User: A tyrosine on one strand of my target, a radical SAM protein from Thermodesulfobacteriota, meets both a strand and a helix of an 84-residue minibinder.

Target: MRPIYSSETIQIDITNHCFMSCLYCSRYNRHIRPDQRRHMTVEQFKTALDTLRIWPGKIGIIGGEPLLHPDFEEMCSLLRARFNRNKLGLWTSGGKNFQTHLEMIDLTFGFIAYNEHNKEQLEKCKHQPLTVAISEVVPDEQLRNKLIDACWVQNTWCATINHFGAYFCEVAGAQDALLNEGINAWPVEHGWWKKAPVQFQDQVKALCNNCGMAIPMERELIKTKTEKFSPLLLEQFRKKGLIKVAESDVEVFDHQFTKEEIIENSRMWTPGNYRGDRSDDYAAPEGLGLTIPISD

Starting binder: GVTLEFLVELSDGGRTVEVATDEKLLTASQRKIFSEVFRPILEAVQDDEFDDAFLESLRRKFGAKIELTESNGKRRYVIEVEVP

In silico complex, binder last:
């Protein structure tokens, strides 16, 4: 893992509302109950921006679909008042709301990333089965902790602020909101992002065992019909009313990975396949003790 | 005068548009021209209409200089527009 302050971007997750229901969404959008759908308030957003005043990196606006936030244009004005365009990014699926906000997006952001939702990209885009909890399928605790420490998501993605608070990892923040009502959130205070790995272990220990992102296993096309769940995580989802797909579309994944399988999978596995095959913009994290091949 | 610079990357994994120009250095009239170039680029990428016909329209309307680099399933366009 790396310090939060070593990353290029901190993200603000301004809403969990979304039009999409993609398989293995890193925000769990497919599984969010209607009563869990929330918008960050403008007051919460102002507090988040205040803690980022001296943050030297970029600030990313994300969510389910950030353009669904009713106060999106006011939030853009707050960003412009505080930061230069070249520090501001927007992650969006685009669509009809993009046209409505085109002038404001033009004025505010220096980087726009479009999520993959057209037909061609759906045929190629793959996601990690994050609903296969590493604690249920990697029984060797020492090996499991090495995989978590080397997690590609923490090493290449972003820390985040959501409507519950601050997190070392955007996937961890979405998981905590879904499963735990945000109980593991840090207060959004000055210095929250000034944490090295030893200082954010409270969230790692609380959340990473229920995540599948660190497992070197086959990613699946986002159009795949069935969704894999490890058994205990599936039981949690059912108990909390989070399973919205037909039972025939739920696949129980209870395979127990051996050390030999993890080593072999790690040689062939690359996070570049998360967005699609043939990405070479990811290097294997150091410190795992296993060789993870970079895509050919 | 200034050079407006936009970076567009198209790949199987995603699409990005990035502004490489520091807008702090733009006058009001230069900022207006910036928006007149930037908005169509955003729309074309969002609508999957970033093709040779669109690129030719940028060349005709704005005198854009466009350089394409292809590697490993990625297409990277550097789009430059001179403004007074």
């Amino acid at each position: 893992m790396r310090p939060i302050y070593s990353s290029e971007t901190i993200q603000i997750d301004i809403t969990n509302h979304c039009f999409m229901s993609c398989l293995y969404c890193s925000r769990y959008n497919r599984h969010i109950r209607p009563d869990q759908r929330r918008h960050m308030t403008v007051e919460q957003f102002k507090t988040a921006l205040d803690t980022l005043r001296i943050w030297p990196g970029k600030i990313g606006i994300i969510g389910g679909e950030p353009l669904l936030h009713p106060d999106f244009e006011e939030m853009c004005s707050l960003l412009r008042a505080r930061f230069n365009r070249n520090k501001l990014g927007l992650w969006t699926s685009g669509g009809k709301n993009f046209q409505t906000h085109l002038e404001m997006i033009d004025l505010t952001f220096g980087f726009i990333a479009y999520n993959e939702h057209n037909k061609e990209q759906l045929e190629k885009c793959k996601h990690q089965p994050l609903t296969v909890a590493i604690s249920e399928v990697v029984p060797d605790e020492q090996l499991r902790n090495k995989l978590i420490d080397a997690c590609w998501v923490q090493n290449t993605w972003c820390a985040t602020i959501n409507h519950f608070g601050a997190y070392f990892c955007e996937v961890a923040g979405a998981q905590d909101a879904l499963l735990n009502e945000g109980i593991n959130a840090w207060p959004v205070e000055h210095g929250w992002w000034k944490k090295a790995p030893v200082q954010f272990q409270d969230q790692v220990k609380a959340l990473c065992n229920n995540c599948g992102m660190a497992i070197p296993m086959e990613r699946e096309l986002i159009k795949t019909k069935t969704e894999k769940f490890s058994p205990l995580l599936l039981e949690q989802f059912r108990k909390k009313g989070l399973i919205k797909v037909a039972e025939s579309d739920v696949e129980v994944f209870d395979h127990q990975f051996t050390k030999e399988e993890i080593i072999e999978n790690s040689r062939m596995w690359t996070p570049g396949n998360y967005r699609g095959d043939r990405s070479d913009d990811y290097a294997a994290p150091e410190g795992l003790g296993l060789t993870i091949p970079i895509s050919d | 005068g200034v050079t407006l610079e936009f970076l567009v990357e198209l790949s199987d994994g995603g699409r990005t548009v990035e502004v490489a120009t520091d807008e702090k250095l733009l006058t009001a009239s230069q900022r207006k021209i910036f928006s007149e170039v930037f908005r169509p680029i955003l729309e074309a990428v969002q609508d999957d209409e970033f093709d040779d016909a669109f690129l030719e329209s940028l060349r005709r309307k704005f005198g854009a200089k466009i350089e394409l680099t292809e590697s490993n399933g990625k297409r990277r366009y550097v789009i430059e527009v001179e403004v007074p």

How do they fit together?

Reply: All structures and binding effects here are computed, with no binder made or assayed. Binder residues 15 to 19 pair with the target backbone from Gly110 to that tyrosine, Tyr114. The binder's first helix lies across target Phe98, Leu102, Asp106 and Ile112.

User: What does Glu23Gln + Gln46Leu do to the binder?

Reply: It is predicted to impair binding severely. Loop residue Glu23 loses the charge that pairs with target Arg85, and helix residue Gln46 loses its amide beside target Gly94, Phe98 and Tyr114. The mutant cannot be placed reliably, and neither replacement can be singled out.

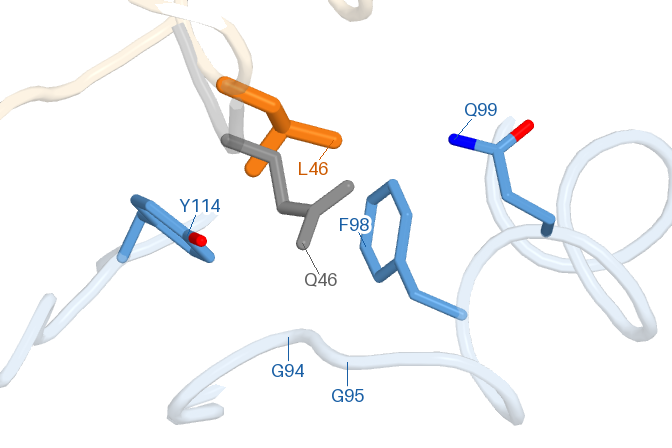
Gln46Leu near target Gly94, Phe98 and Tyr114, with the old side chain gray, the new one orange and target residues blue. Each close-up shows one of several predicted models, with close polar atoms joined by dashes; the text follows the consensus of the predictions, so the two can differ.

User: And Asp12Thr?

Reply: The calculation strongly disfavors it. This loop aspartate forms a salt bridge with target Lys124. Neutral threonine cannot, which may explain the loss, although its own contacts are uncertain.

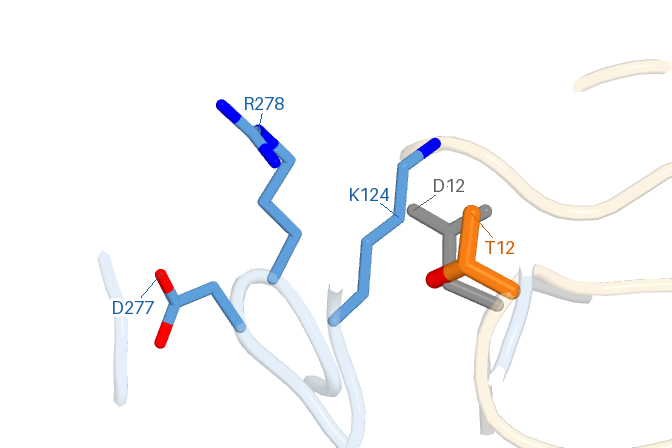
Asp12Thr overlaid on the earlier pose, near target Lys124.

User: What about Gly13Ser, next door?

Reply: It is predicted to be tolerated, with little change. Glycine grazes target Glu116 and Arg275, while serine rests against Arg275 and hydrogen-bonds to the Gly276 backbone. The added contacts bring no evident benefit, so glycine stays.

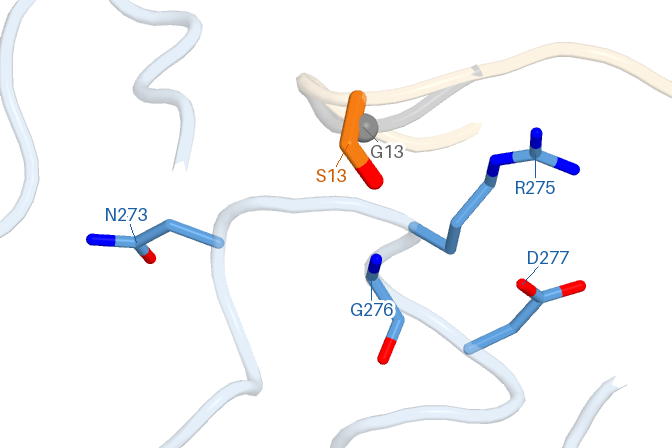
Gly13Ser beside target Arg275 and Gly276.

User: How does Arg31Lys fare?

Reply: This mutant is predicted to bind better. Arg31, on the helix, sits near target Arg85, another positive charge. Lysine is also positive but makes no lasting target contact, so it probably eases the repulsion. It is carried forward.

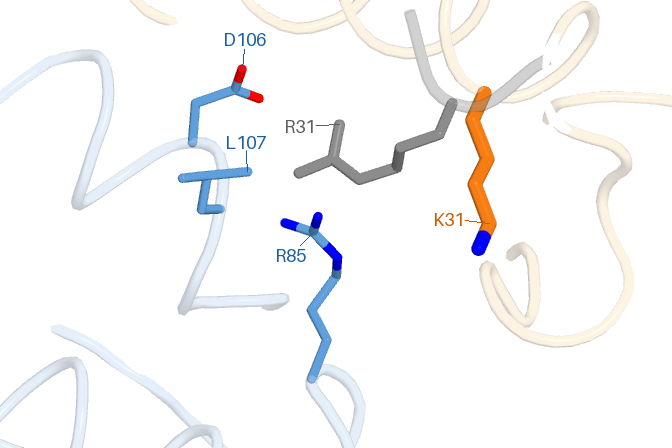
Arg31Lys near target Arg85 and Asp106.

User: What happens with Asp47Gln?

Reply: It is expected to enhance affinity greatly, and joins Lys31 in the best design so far. Either residue at this helix position only brushes target Gln99, so the contacts do not explain the gain.

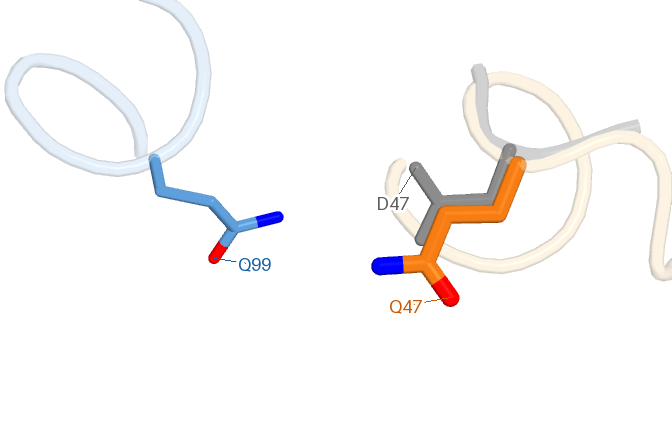
Asp47Gln beside target Gln99.

User: And Glu18Ala + Ser35Val?

Reply: The pair is predicted to be very damaging, leaving no dependable bound model. On the strand, Glu18 pairs with target Lys58 and lies against Phe111; on the helix, Ser35 hydrogen-bonds to target Asp106. The nonpolar replacements cannot make those polar links, and either loss could matter.

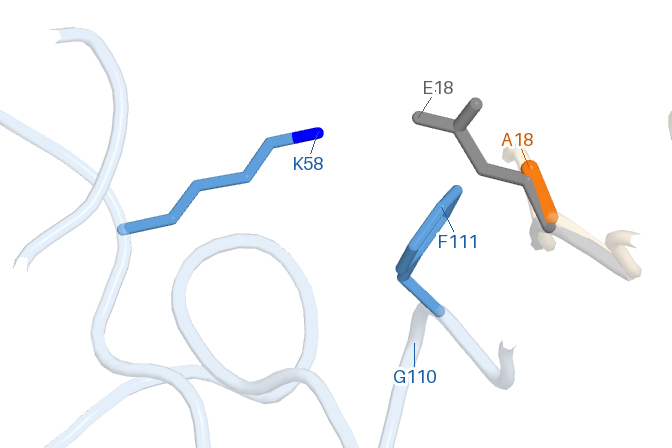
Glu18Ala overlaid on the earlier pose, near target Lys58 and Phe111.

User: What does Arg39Asn do?

Reply: It is expected to reduce affinity sharply. Arg39 reaches from the helix across target Leu102 and Glu103 to a salt bridge with Asp106. The mutant's placement is unclear, but asparagine presumably lacks the necessary reach and charge.

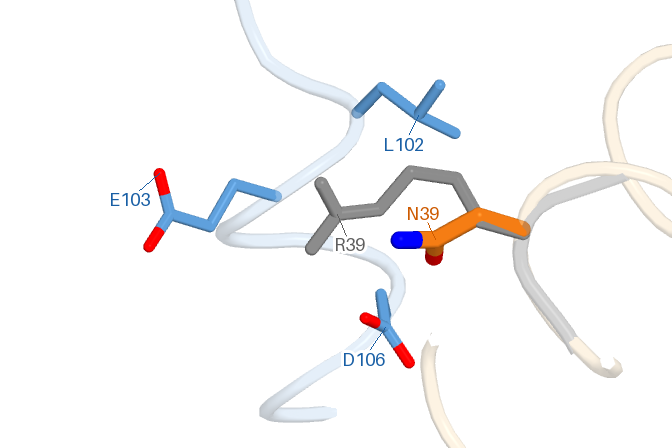
Arg39Asn overlaid on the earlier pose, near target Leu102, Glu103 and Asp106.

User: How about Gly13Asp + Glu23Asn?

Reply: This mutant is predicted to bind far worse, and its position is unresolved. It puts a charged side chain where glycine skims target Gln121 and Arg275, and removes the charge facing target Arg85. Both mutants lacking Glu23 suggest that this salt bridge matters, but neither isolates it.

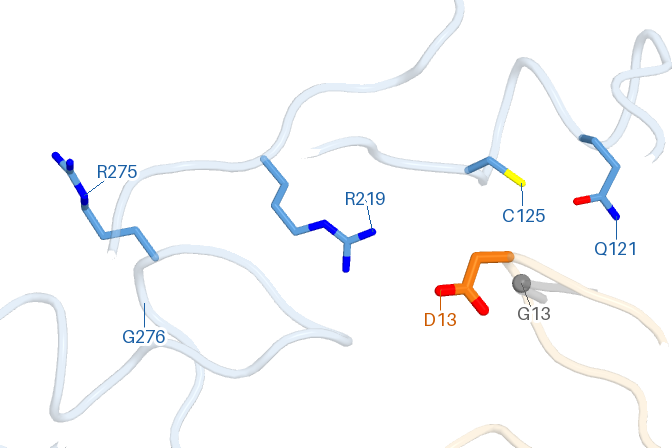
Gly13Asp near target Gln121, Arg275 and Gly276.

User: And Gln46Tyr?

Reply: Predicted binding is about the same, so glutamine stays. In the best design so far, it hydrogen-bonds to target Gln99 and the Gly94 backbone. Tyrosine bonds to the target's Gly95 backbone instead and still touches Phe98 and Tyr114, perhaps offsetting contacts lost elsewhere along the binder helix.

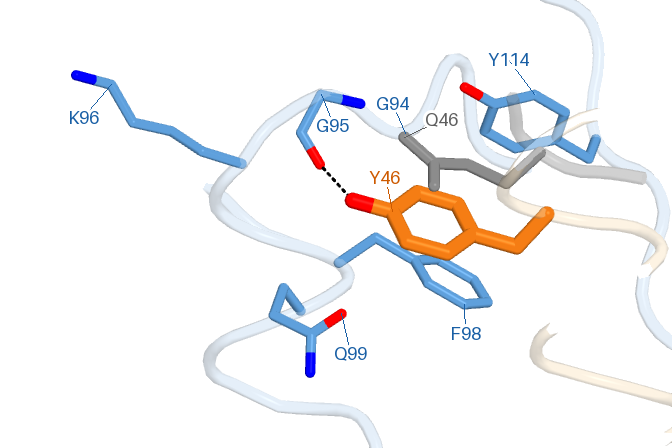
Gln46Tyr among target Gly95, Phe98 and Tyr114.

User: What about Leu42Arg?

Reply: It is heavily disfavored by the calculation. Leu42, on the helix, nestles against target Leu102, Asp106 and Ile112. Arginine gains a salt bridge to Asp106, but its backbone no longer bonds to target Tyr114, and binder Phe38 leaves target Ile112. A long, charged side chain seems ill suited to this largely hydrophobic patch.

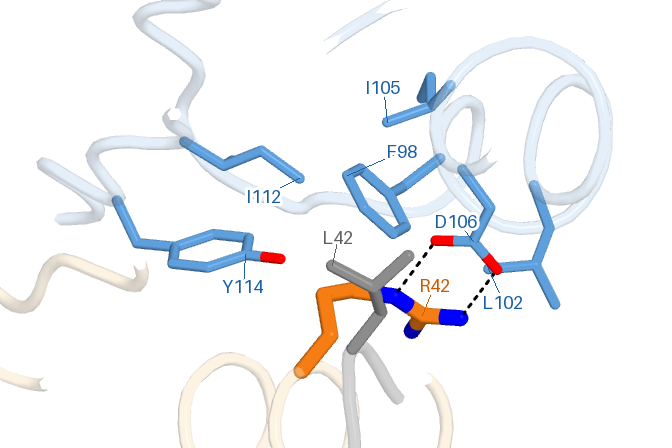
Leu42Arg among target Leu102, Asp106 and Ile112.

User: And Leu42Ile + Gln46Phe?

Reply: Together they are predicted to impair binding. Isoleucine keeps leucine's packing partners, but the backbone bond to target Tyr114 disappears. Phenylalanine still touches target Phe98 and Tyr114 but cannot make glutamine's hydrogen bonds. Those lost bonds may be the cost, though each replacement's share is unknown.

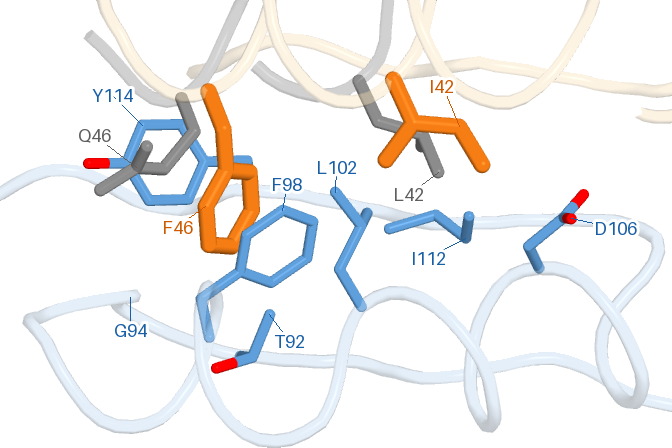
Leu42Ile + Gln46Phe near target Phe98, Ile112 and Tyr114.

User: What does Leu42Tyr do?

Reply: It is predicted to be highly damaging. No trustworthy complex emerges, but the ring is plausibly too bulky for leucine's place between target Leu102 and Ile112.

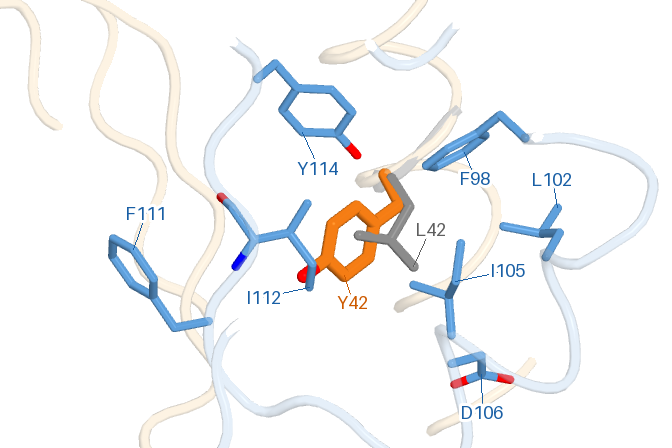
Leu42Tyr overlaid on the earlier pose, near target Leu102 and Ile112.

User: How does Phe38Tyr + Leu42Ile fare?

Reply: The calculation favors it, and both replacements are kept. On the helix, Tyr38 stays against target Asp106 and trades phenylalanine's contact with Ile112 for a hydrogen bond to the Phe109 backbone. Binder Ile42 retains leucine's contacts, this time including the bond to target Tyr114. The new hydroxyl may help, but no mutant tests it alone.

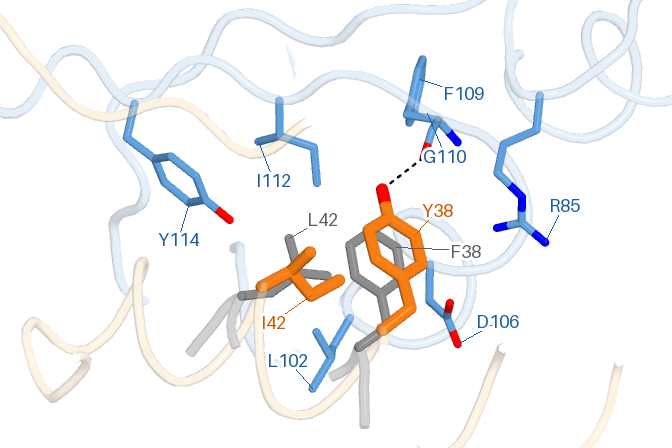
Phe38Tyr + Leu42Ile near target Asp106, Phe109 and Ile112.

User: And Phe34Asp?

Reply: Much worse binding is predicted, with no reliable placement. Phe34, on the helix, lies against target Arg85. Although aspartate could in principle pair with arginine, the broad aromatic face apparently suits this spot better.

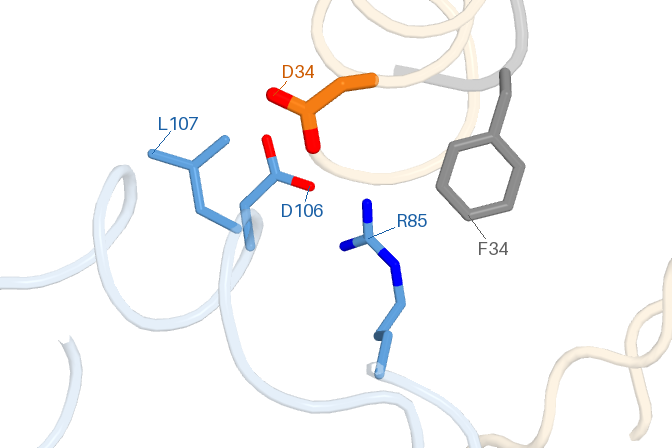
Phe34Asp overlaid on the earlier pose, near target Arg85.

User: What about Arg15Ser + Ala20Leu?

Reply: The pair is predicted to improve binding and enters the best design so far. Ser15 preserves strand pairing with target Tyr114, exchanging arginine's salt bridge to target Glu116 for a hydrogen bond to Gln121. Binder loop position 20 makes no persistent target contact before or after. Either replacement could contribute.

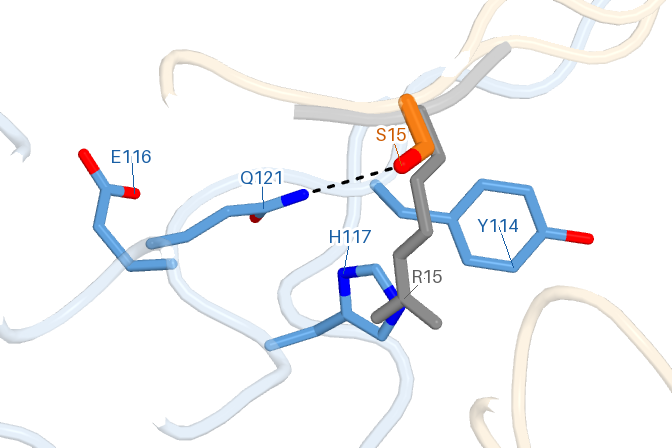
Arg15Ser near target Tyr114, Glu116 and Gln121.

User: And Tyr38Glu + Arg39Lys?

Reply: This is expected to reduce affinity greatly, and the bound arrangement is uncertain. Glutamate removes the hydroxyl that bonds to target Phe109 and may repel Asp106. Lysine stays positive but may not reproduce arginine's contacts with target Leu102, Glu103 and Asp106. The effects cannot be separated.

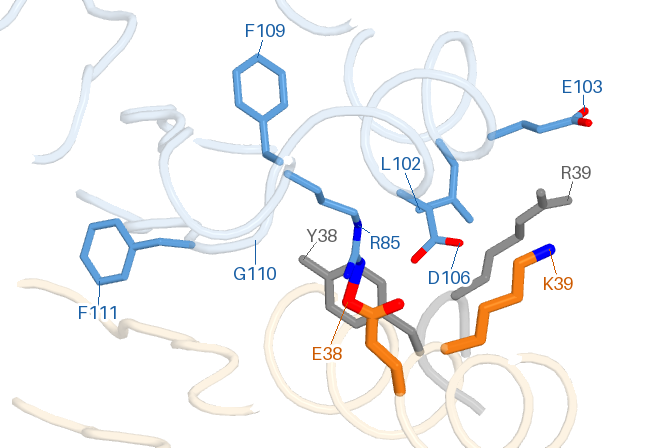
Tyr38Glu + Arg39Lys near target Glu103, Asp106 and Phe109.

User: Which design is best overall?

Reply: The one carrying Arg15Ser + Ala20Leu + Arg31Lys + Phe38Tyr + Leu42Ile + Asp47Gln, which is predicted to bind far better than the start.

Its sequence: GVTLEFLVELSDGGSTVEVLTDEKLLTASQKKIFSEVYRPIIEAVQQDEFDDAFLESLRRKFGAKIELTESNGKRRYVIEVEVP

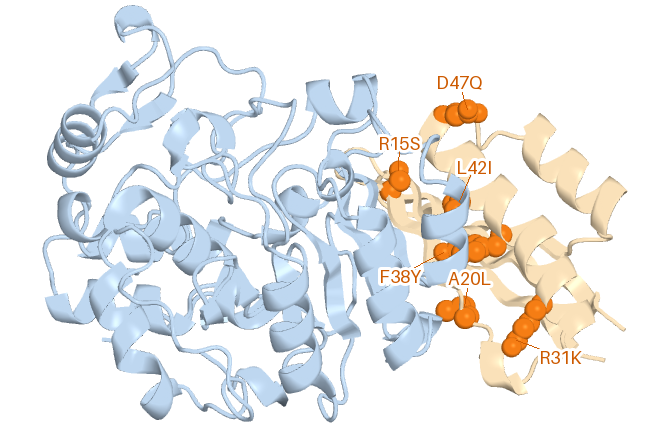
The final complex, with the target pale blue, the binder pale orange and side chains that differ from the start as orange spheres.

User: So what does this target want from a binder?

Reply: The predictions favor a strand paired with target Gly110 to Tyr114, beside a helix covering Leu102, Asp106 and Ile112. On that binder helix, they favor aromatic rings at 34 and 38, arginine at 39, leucine or isoleucine at 42, and a side chain that both packs and hydrogen-bonds at 46. Lysine is preferred to arginine at 31, and glutamine to aspartate at 47.

They also favor acidic residues facing the target's positive charges, at binder position 12 and, less certainly, 18 and 23. They argue against arginine or tyrosine at 42, a short neutral residue at 39, and negative charge at 34 or possibly 38.